Side-chain replacements in an antibody Fv directed at FliT

The target is the flagellar protein FliT from Clostridium chromiireducens.

Target sequence: MNEKLKSYLEDFKKCTIEMIEDLEKDDLDNFEAGLNRRQQIIEKISELNFDKNEFKEICKQLDVETFDNELNKRTKDEKDKLRQKILNLKKSQSANTVYQSNTNKINIFSKKV

Starting Fv, with heavy and light chains each numbered sequentially: VH: DVQLQESGPSLVKPSQTLSLTCSVTGDSVSNRLYSWIRKFPGNRLEYMGYVRRNGETYYNPSLKSRISITRDTSKNQYYLDLNSVTTEDTATYYCANGYGSYWGQGTLVTVSA VL: DIVLTQSPATLSVTPGNSVSLSCRASQSIEKSLHWYQQKSHESPRLLIKYAYIRVSGIPSRFSGSGSGTDFTLSINSVETEDFGMYFCQQSSEEPVTFGGGTKLEIK

The two are predicted to dock like this:
Amino acid sequence: MNEKLKSYLEDFKKCTIEMIEDLEKDDLDNFEAGLNRRQQIIEKISELNFDKNEFKEICKQLDVETFDNELNKRTKDEKDKLRQKILNLKKSQSANTVYQSNTNKINIFSKKV
Amino acid sequence: DVQLQESGPSLVKPSQTLSLTCSVTGDSVSNRLYSWIRKFPGNRLEYMGYVRRNGETYYNPSLKSRISITRDTSKNQYYLDLNSVTTEDTATYYCANGYGSYWGQGTLVTVSA
Amino acid sequence: DIVLTQSPATLSVTPGNSVSLSCRASQSIEKSLHWYQQKSHESPRLLIKYAYIRVSGIPSRFSGSGSGTDFTLSINSVETEDFGMYFCQQSSEEPVTFGGGTKLEIK
């Protein structure tokens, strides 16, 4: 078992859970810090040599996909709520769009690149 | 560290408005989501609603527009108003951060003639 | 609204024995299930978040399991300070809802 890979995936899981909690608490500052920290962890993992099957096994053991999917769902729900508010405000001609603010690349371990 | 303290009357007559104050220390009331939760006799908990960082509110549909949550950022407080109370609104009322990350001490409000 | 059904309503146990508390959701909430303890005259305290993640400072005798609709809080070797009310809470959908509670009492 690649211990460095496992350690980074544990950090990734912790960060992901914290970001889900940040959305539930409406803590946008910590959420943005989480996005950066998650990206840094992804970059560290990308520098490792590891077997694809080893990676999937560790992710399964840690439930990484479960929490990553939950974060993606909640982020999409927030984006959809904001989109609906912007659509409702179009009649007033004063909508400022922050549509893109929380949609940066929350993507780990996409299947194929 | 965030601390929450409820204050207000312990006795309210039927048909009146129940009004409670939550004083927040260790955080700004405009930085996060703050909520009200109540516990009925018999230990049933009900999530009543919240005010978000941006001032938007959510109210549990079970309260049917009887509820209003407001805030005063200069006093670092947020408030609960529950209109047209009945004896069924007798409960311990808690202020909380998020969905229950931190809870106040709670204040018992009895609705009786 | 998502209904959480806790069972049993009351659980009597001799200190030192182990117990399991059940929470069942009316629809899948995946792992968005949290456990709270409330002792007499205290505010609720979060024990377990996301079905099985123990909150920092919570004794290791508390553990959680489950996913989807069926969840369990286990307390190994119950201590006298563990008696009180236990509530589950779901955060999968608004409104956030709670179970009816399980009272853990001395046998």
């Amino acid at each position: 078992m690649n211990e460095k890979l496992k350690s980074y995936l544990e950090d990734f899981k912790k960060c992901t859970i914290e970001m889900i909690e940040d959305l539930e608490k409406d803590d946008l500052d910590n959420f943005e810090a989480g996005l950066n920290r998650r990206q840094q962890i992804i970059e560290k993992i990308s520098e490792l040599n590891f077997d694809k099957n080893e990676f999937k096994e560790i992710c399964k053991q840690l439930d990484v996909e479960t929490f990553d999917n939950e974060l993606n769902k909640r982020t999409k729900d927030e984006k959809d709520k904001l989109r609906q508010k912007i659509l409702n405000l179009k009649k007033s001609q004063s909508a400022n769009t922050v549509y893109q603010s929380n949609t940066n690349k929350i993507n780990i371990f996409s299947k194929k690149v | 560290d965030v601390q929450l303290q409820e204050s207000g009357p312990s006795l309210v007559k039927p048909s009146q408005t129940l009004s409670l104050t939550c004083s927040v220390t260790g955080d700004s009331v405009s930085n996060r989501l703050y909520s009200w939760i109540r516990k009925f006799p018999g230990n049933r908990l009900e999530y009543m609603g919240y005010v978000r960082r941006n001032g938007e509110t959510y109210y549990n549909p079970s309260l049917k527009s009887r509820i209003s949550i407001t805030r005063d950022t200069s006093k670092n407080q947020y408030y609960l108003d529950l209109n047209s109370v009945t004896t069924e609104d007798t409960a311990t009322y808690y202020c909380a951060n998020g969905y229950g990350s931190y809870w106040g001490q709670g204040t018992l409000v009895t609705v009786s003639a | 609204d998502i209904v959480l059904t806790q069972s049993p309503a009351t659980l009597s146990v001799t200190p030192g024995n182990s117990v399991s508390l059940s929470c069942r959701a009316s629809q899948s909430i995946e792992k968005s299930l949290h456990w709270y303890q409330q002792k007499s005259h205290e505010s609720p305290r979060l024990l377990i978040k996301y079905a099985y993640i123990r909150v920092s400072g919570i004794p290791s005798r508390f553990s959680g399991s489950g996913s989807g609709t069926d969840f369990t809080l286990s307390i190994n070797s119950v201590e006298t300070e563990d008696f009180g009310m236990y509530f589950c809470q779901q955060s999968s959908e608004e409104p956030v809802t709670f179970g009816g509670g399980t009272k853990l009492e001395i046998k």

All structures and binding effects here are computed, not measured, and may be mistaken.

Round 1 changes heavy-chain leucine 33 to lysine in CDR-H1. The leucine rests against the target's Lys25, and their backbones share a hydrogen bond. According to the prediction, the replacement makes the binder better at holding the target. The lysine keeps both contacts, hydrogen-bonds to the backbone of target Glu24 and lies against Asp26, although heavy Arg53 leaves target Leu28. A long, positive side chain probably suits this acidic stretch, where a helix runs into a loop. The Lys33 design becomes the running best.

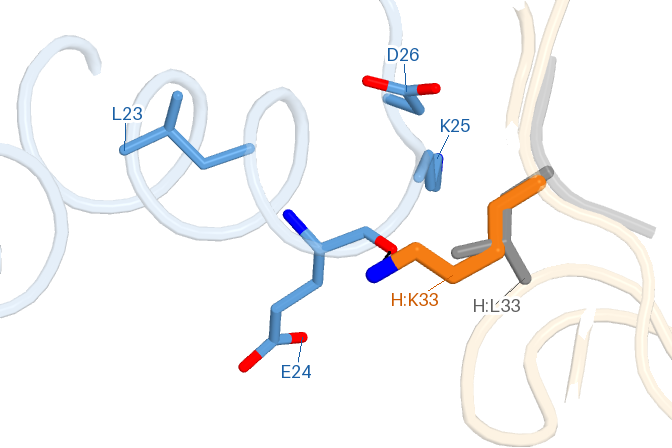
Heavy leucine 33 (gray) to lysine (orange), with target Leu23, Glu24, Lys25 and Asp26 in blue. Dashes in these pictures mark polar contacts in a single prediction; the text counts only contacts that most of the models share.

Round 2 changes the same position again, heavy lysine 33 to asparagine. The lysine touches target Glu24, Lys25 and Asp26. What this produces is weaker predicted binding, so lysine stays. Asparagine makes the same contacts, which therefore cannot explain the difference. The missing positive charge may matter, and heavy Arg53 also loses a salt bridge to target Asp29.

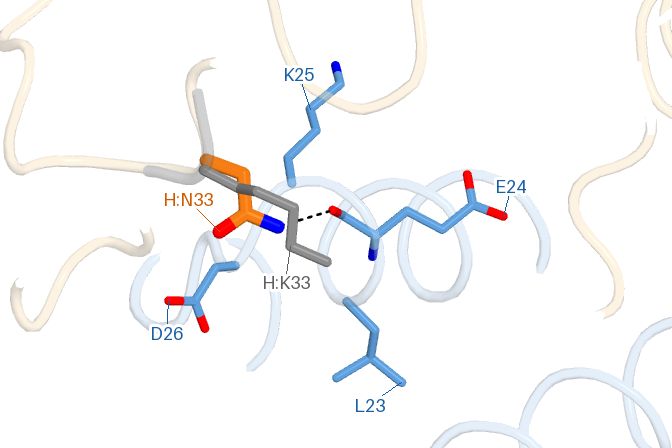
Heavy lysine 33 to asparagine, beside target Glu24, Lys25 and Asp26.

Round 3 changes light-chain tyrosine 50 to valine in CDR-L2. The tyrosine lies across the target's Ile17, Ile20, Glu21 and Phe67 and hydrogen-bonds to Glu24. As a result of the replacement, predicted affinity decreases sharply, and tyrosine is retained. The complex can no longer be modelled with confidence. Valine is hydrophobic but probably too short to cover this largely nonpolar patch between two helices.

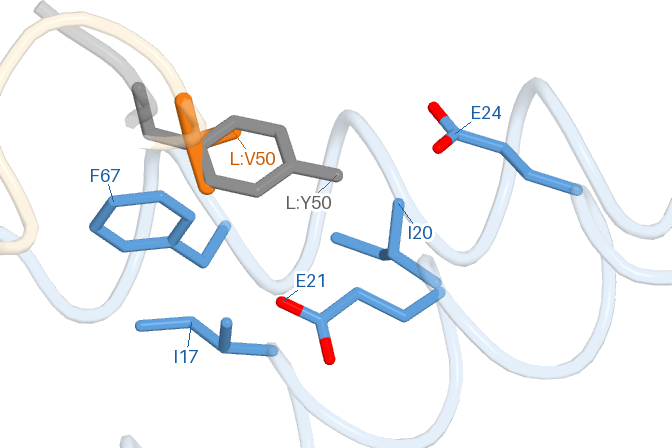
Light tyrosine 50 to valine, with target Ile17, Ile20, Glu21, Glu24 and Phe67.

Round 4 changes light serine 91 to threonine in CDR-L3. The serine hydrogen-bonds to target Arg74 through both backbone and side chain. According to the prediction, the binder is about as good at holding the target as before. Threonine keeps these bonds and adds one to target Glu24, but either small hydroxyl side chain appears sufficient. Serine stays.

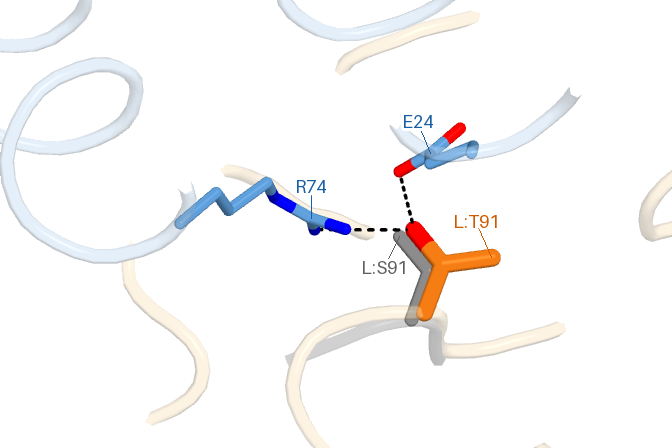
Light serine 91 to threonine, near target Glu24 and Arg74.

Round 5 changes the neighboring light serine 92 to threonine. The serine shares a backbone hydrogen bond with target Lys73. The computed result is essentially unaltered binding, and the running best stands. Threonine adds a side-chain hydrogen bond to Lys73, which may be worth little because water can satisfy the same groups.

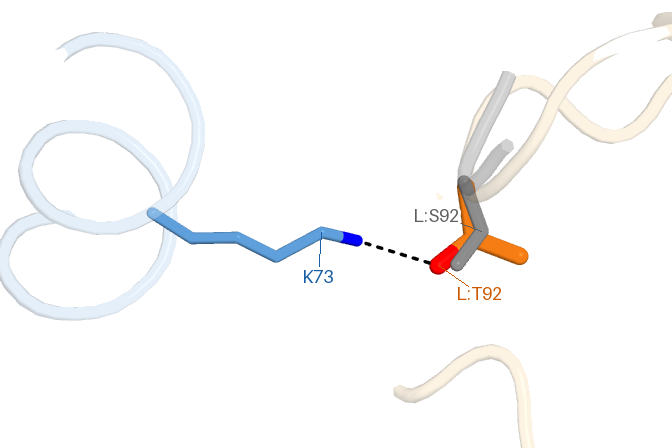
Light serine 92 to threonine, beside target Lys73.

Round 6 changes light tyrosine 50 to threonine, replacing the ring that covers target Ile17, Ile20, Glu21 and Phe67 and bonds to Glu24. Predicted affinity decreases steeply, and the replacement is discarded. As with valine, no reliable arrangement of the complex emerges. A hydroxyl on a short side chain seems no substitute for a broad aromatic surface.

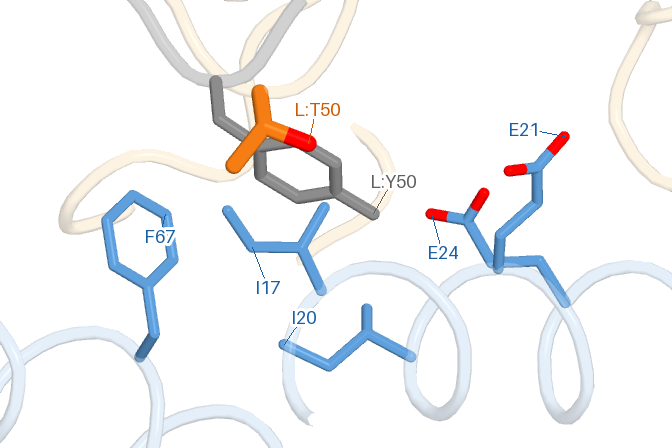
Light tyrosine 50 to threonine, with target Ile17, Ile20, Glu21, Glu24 and Phe67.

Round 7 changes heavy arginine 53 to threonine in CDR-H2. The arginine sits against target Asp26, shares a backbone hydrogen bond with it and forms a salt bridge with Asp29. In the prediction, the binder is no better or worse at holding the target. Threonine keeps the Asp26 contacts and trades the salt bridge for another hydrogen bond to Asp26, suggesting that charge is dispensable here. The running best is unchanged.

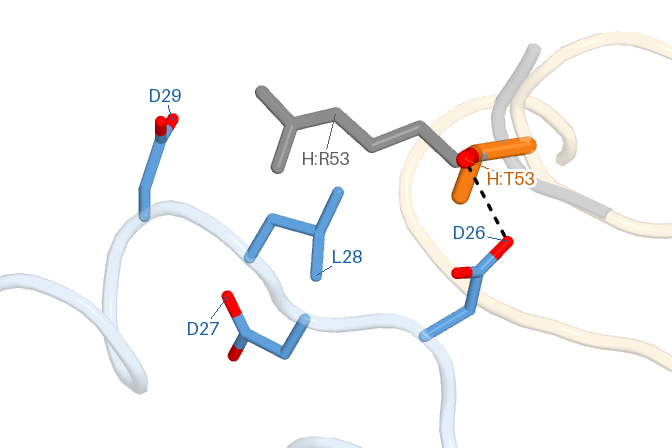
Heavy arginine 53 to threonine, alongside target Asp26, Asp27, Leu28 and Asp29.

Round 8 changes heavy tyrosine 99 to valine in CDR-H3. The tyrosine leans on target Glu24. What the replacement produces in the model is much the same binding, and it is not adopted. Valine touches both Glu24 and Lys25, while heavy Lys33 loses contact with target Asp26 and light Tyr50 loses its bond to Glu24. Unlike the ring at light position 50, this one appears to be optional.

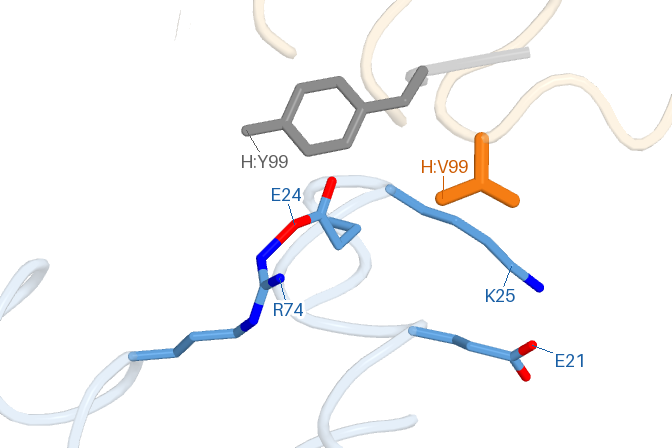
Heavy tyrosine 99 to valine, with target Glu21, Glu24, Lys25 and Arg74.

Round 9 changes heavy arginine 52 to asparagine in CDR-H2. The arginine lies against target Asp26 and forms salt bridges with both Asp26 and Glu78. As a result of the replacement, computed affinity decreases, so arginine stays. Asparagine still touches Asp26 but makes neither bridge, and heavy Arg53 shifts its own bridge from Asp29 to Asp26. A short, neutral amide probably cannot replace a positive group spanning two carboxylates.

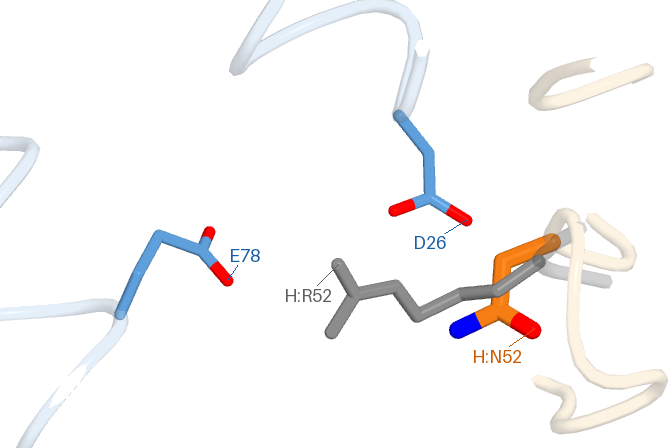
Heavy arginine 52 to asparagine, with target Asp26 and Glu78.

Round 10 changes light serine 92 to alanine, at the site of the backbone hydrogen bond to target Lys73. According to the prediction, the binder holds the target about equally well, and serine is kept. Alanine only grazes Lys73. Since neither strengthening this contact with threonine nor loosening it has much effect, the position probably contributes little.

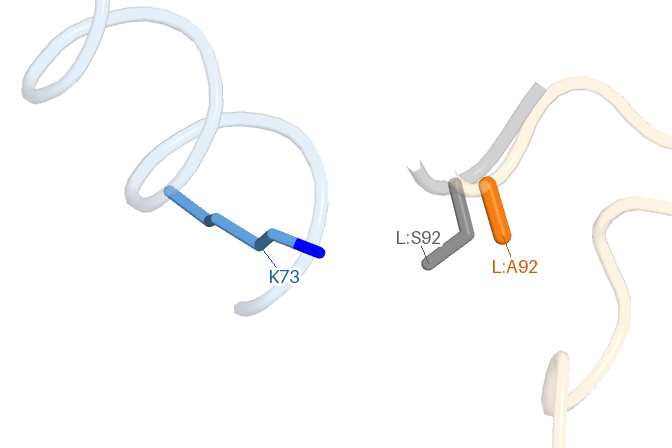
Light serine 92 to alanine, beside target Lys73.

Round 11 changes heavy arginine 53 to tyrosine. The arginine has its packing and backbone bond at target Asp26 and its salt bridge to Asp29. What this produces is tighter predicted binding. Tyrosine gives up the bridge, preserves the Asp26 contacts and settles against target Leu28. Elsewhere, heavy Asn97 meets target Lys25, while light Tyr50 loses its contact with Ile20 and its bond to Glu24. The ring may offer Leu28 a better nonpolar surface than threonine or the flexible arginine, which touches it only in some models. Tyr53 joins Lys33 in the running best.

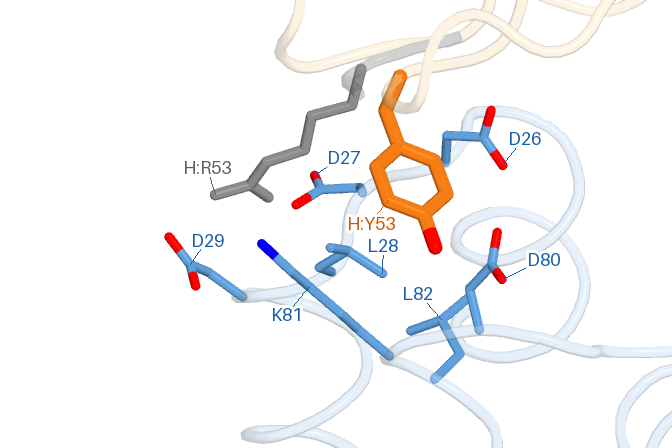
Heavy arginine 53 to tyrosine, with target residues including Asp26, Leu28, Asp29 and Lys81.

Round 12 changes light tyrosine 50 to tryptophan. In the running best, the tyrosine touches target Ile17, Glu21 and Phe67. As a result of the replacement, predicted affinity increases. Tryptophan keeps these contacts, extends to Ile20 and Glu24, and hydrogen-bonds to Glu21. Together with the valine and threonine results, this suggests that the patch rewards aromatic area, with the indole NH also suiting its acidic rim. Trp50 is carried forward.

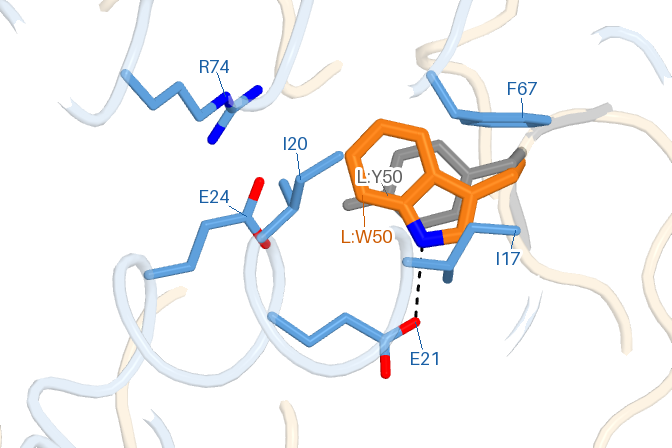
Light tyrosine 50 to tryptophan, with target Ile17, Ile20, Glu21, Glu24 and Phe67.

Round 13 changes heavy serine 101 to threonine in CDR-H3. The serine rests against target Lys25. The prediction leaves the binder no better or worse at holding the target. Threonine scarcely reaches Lys25, and light Ser91 gains a hydrogen bond to target Glu24. These small adjustments seem to count for little, and serine remains.

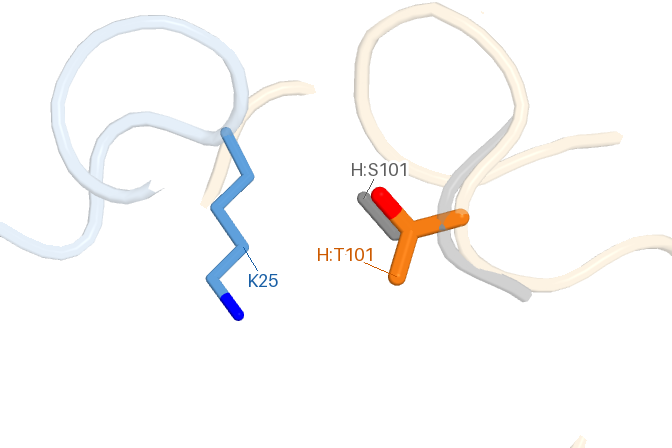
Heavy serine 101 to threonine, near target Lys25.

Round 14 changes heavy serine 30 to glycine in CDR-H1. The serine has no persistent contact with the target. What follows in the model is practically unaltered binding. Glycine makes no lasting contact either, so there is probably little to gain or lose here. The running best keeps serine.

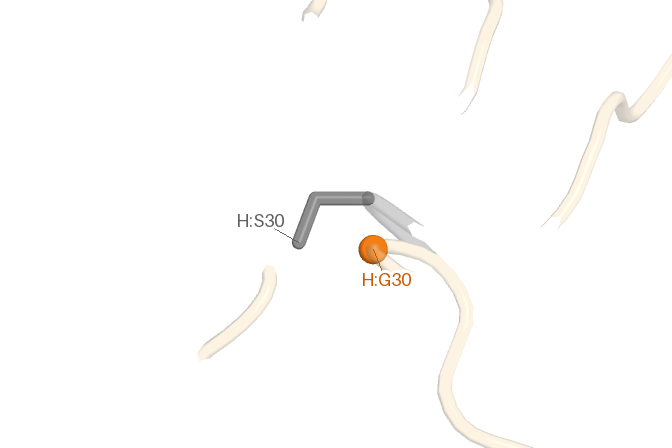
Heavy serine 30 to glycine, with no target residue close enough to be drawn.

Round 15 changes heavy arginine 32 to lysine in CDR-H1. The arginine lies against target Asp27 and forms a salt bridge with it. With this replacement, predicted affinity holds, and arginine is retained. Lysine stays against Asp27 without the bridge, suggesting that the close ion pair is unnecessary, at least while a positive charge remains nearby.

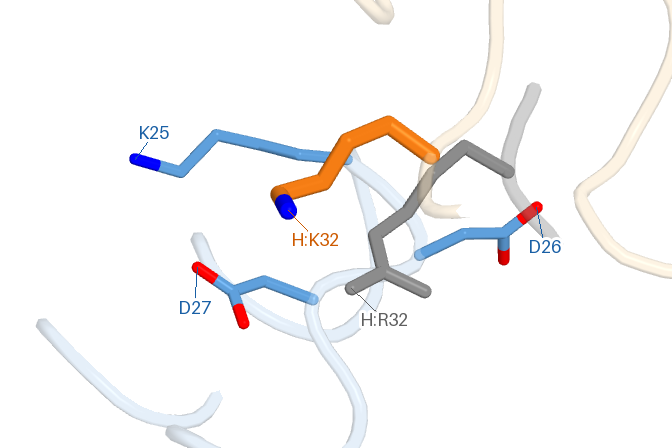
Heavy arginine 32 to lysine, with target Lys25, Asp26 and Asp27.

The best design overall carries three replacements: heavy leucine 33 to lysine, heavy arginine 53 to tyrosine and light tyrosine 50 to tryptophan. It is predicted to bind far better than the starting Fv, with a confidently modelled interface.

Final sequence: VH: DVQLQESGPSLVKPSQTLSLTCSVTGDSVSNRKYSWIRKFPGNRLEYMGYVRYNGETYYNPSLKSRISITRDTSKNQYYLDLNSVTTEDTATYYCANGYGSYWGQGTLVTVSA VL: DIVLTQSPATLSVTPGNSVSLSCRASQSIEKSLHWYQQKSHESPRLLIKWAYIRVSGIPSRFSGSGSGTDFTLSINSVETEDFGMYFCQQSSEEPVTFGGGTKLEIK

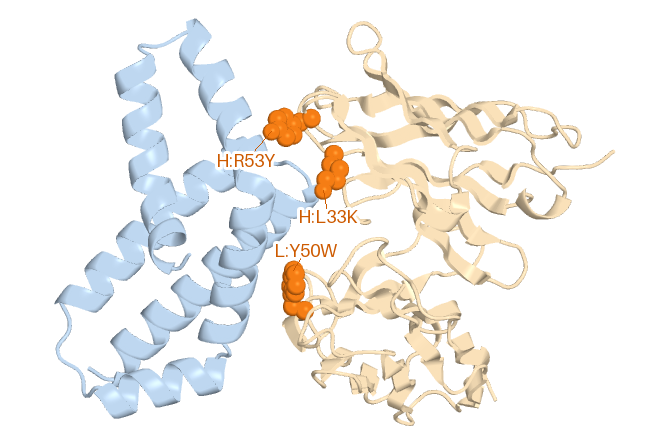
The whole final complex, with the target in pale blue, the binder in pale orange and the side chains that differ from the start as orange spheres.

The predictions favor a binder that serves two regions of FliT. The helical patch around target Ile17, Ile20 and Phe67 calls for a large aromatic side chain at light position 50, with tryptophan the best of those tried. Around it, light Lys49 pairs with target Glu21, light Lys31 pairs with Asp63, and light Tyr52 hydrogen-bonds to Lys13 and Asp63, although these positions remain untested.

The acidic stretch from target Glu24 to Asp27 favors long, positive side chains, particularly lysine at heavy position 33 and arginine at heavy position 52, which also reaches Glu78. Heavy position 53 does best with tyrosine, which in the final model lies against target Asp26, Leu28 and Lys81.

The predictions argue against short side chains at light position 50 and against trading the charge at heavy position 33 or 52 for asparagine. Heavy positions 30, 32, 99 and 101 and light positions 91 and 92 tolerate the replacements tried, and extra hydrogen bonds from the latter two bring no expected gain in affinity.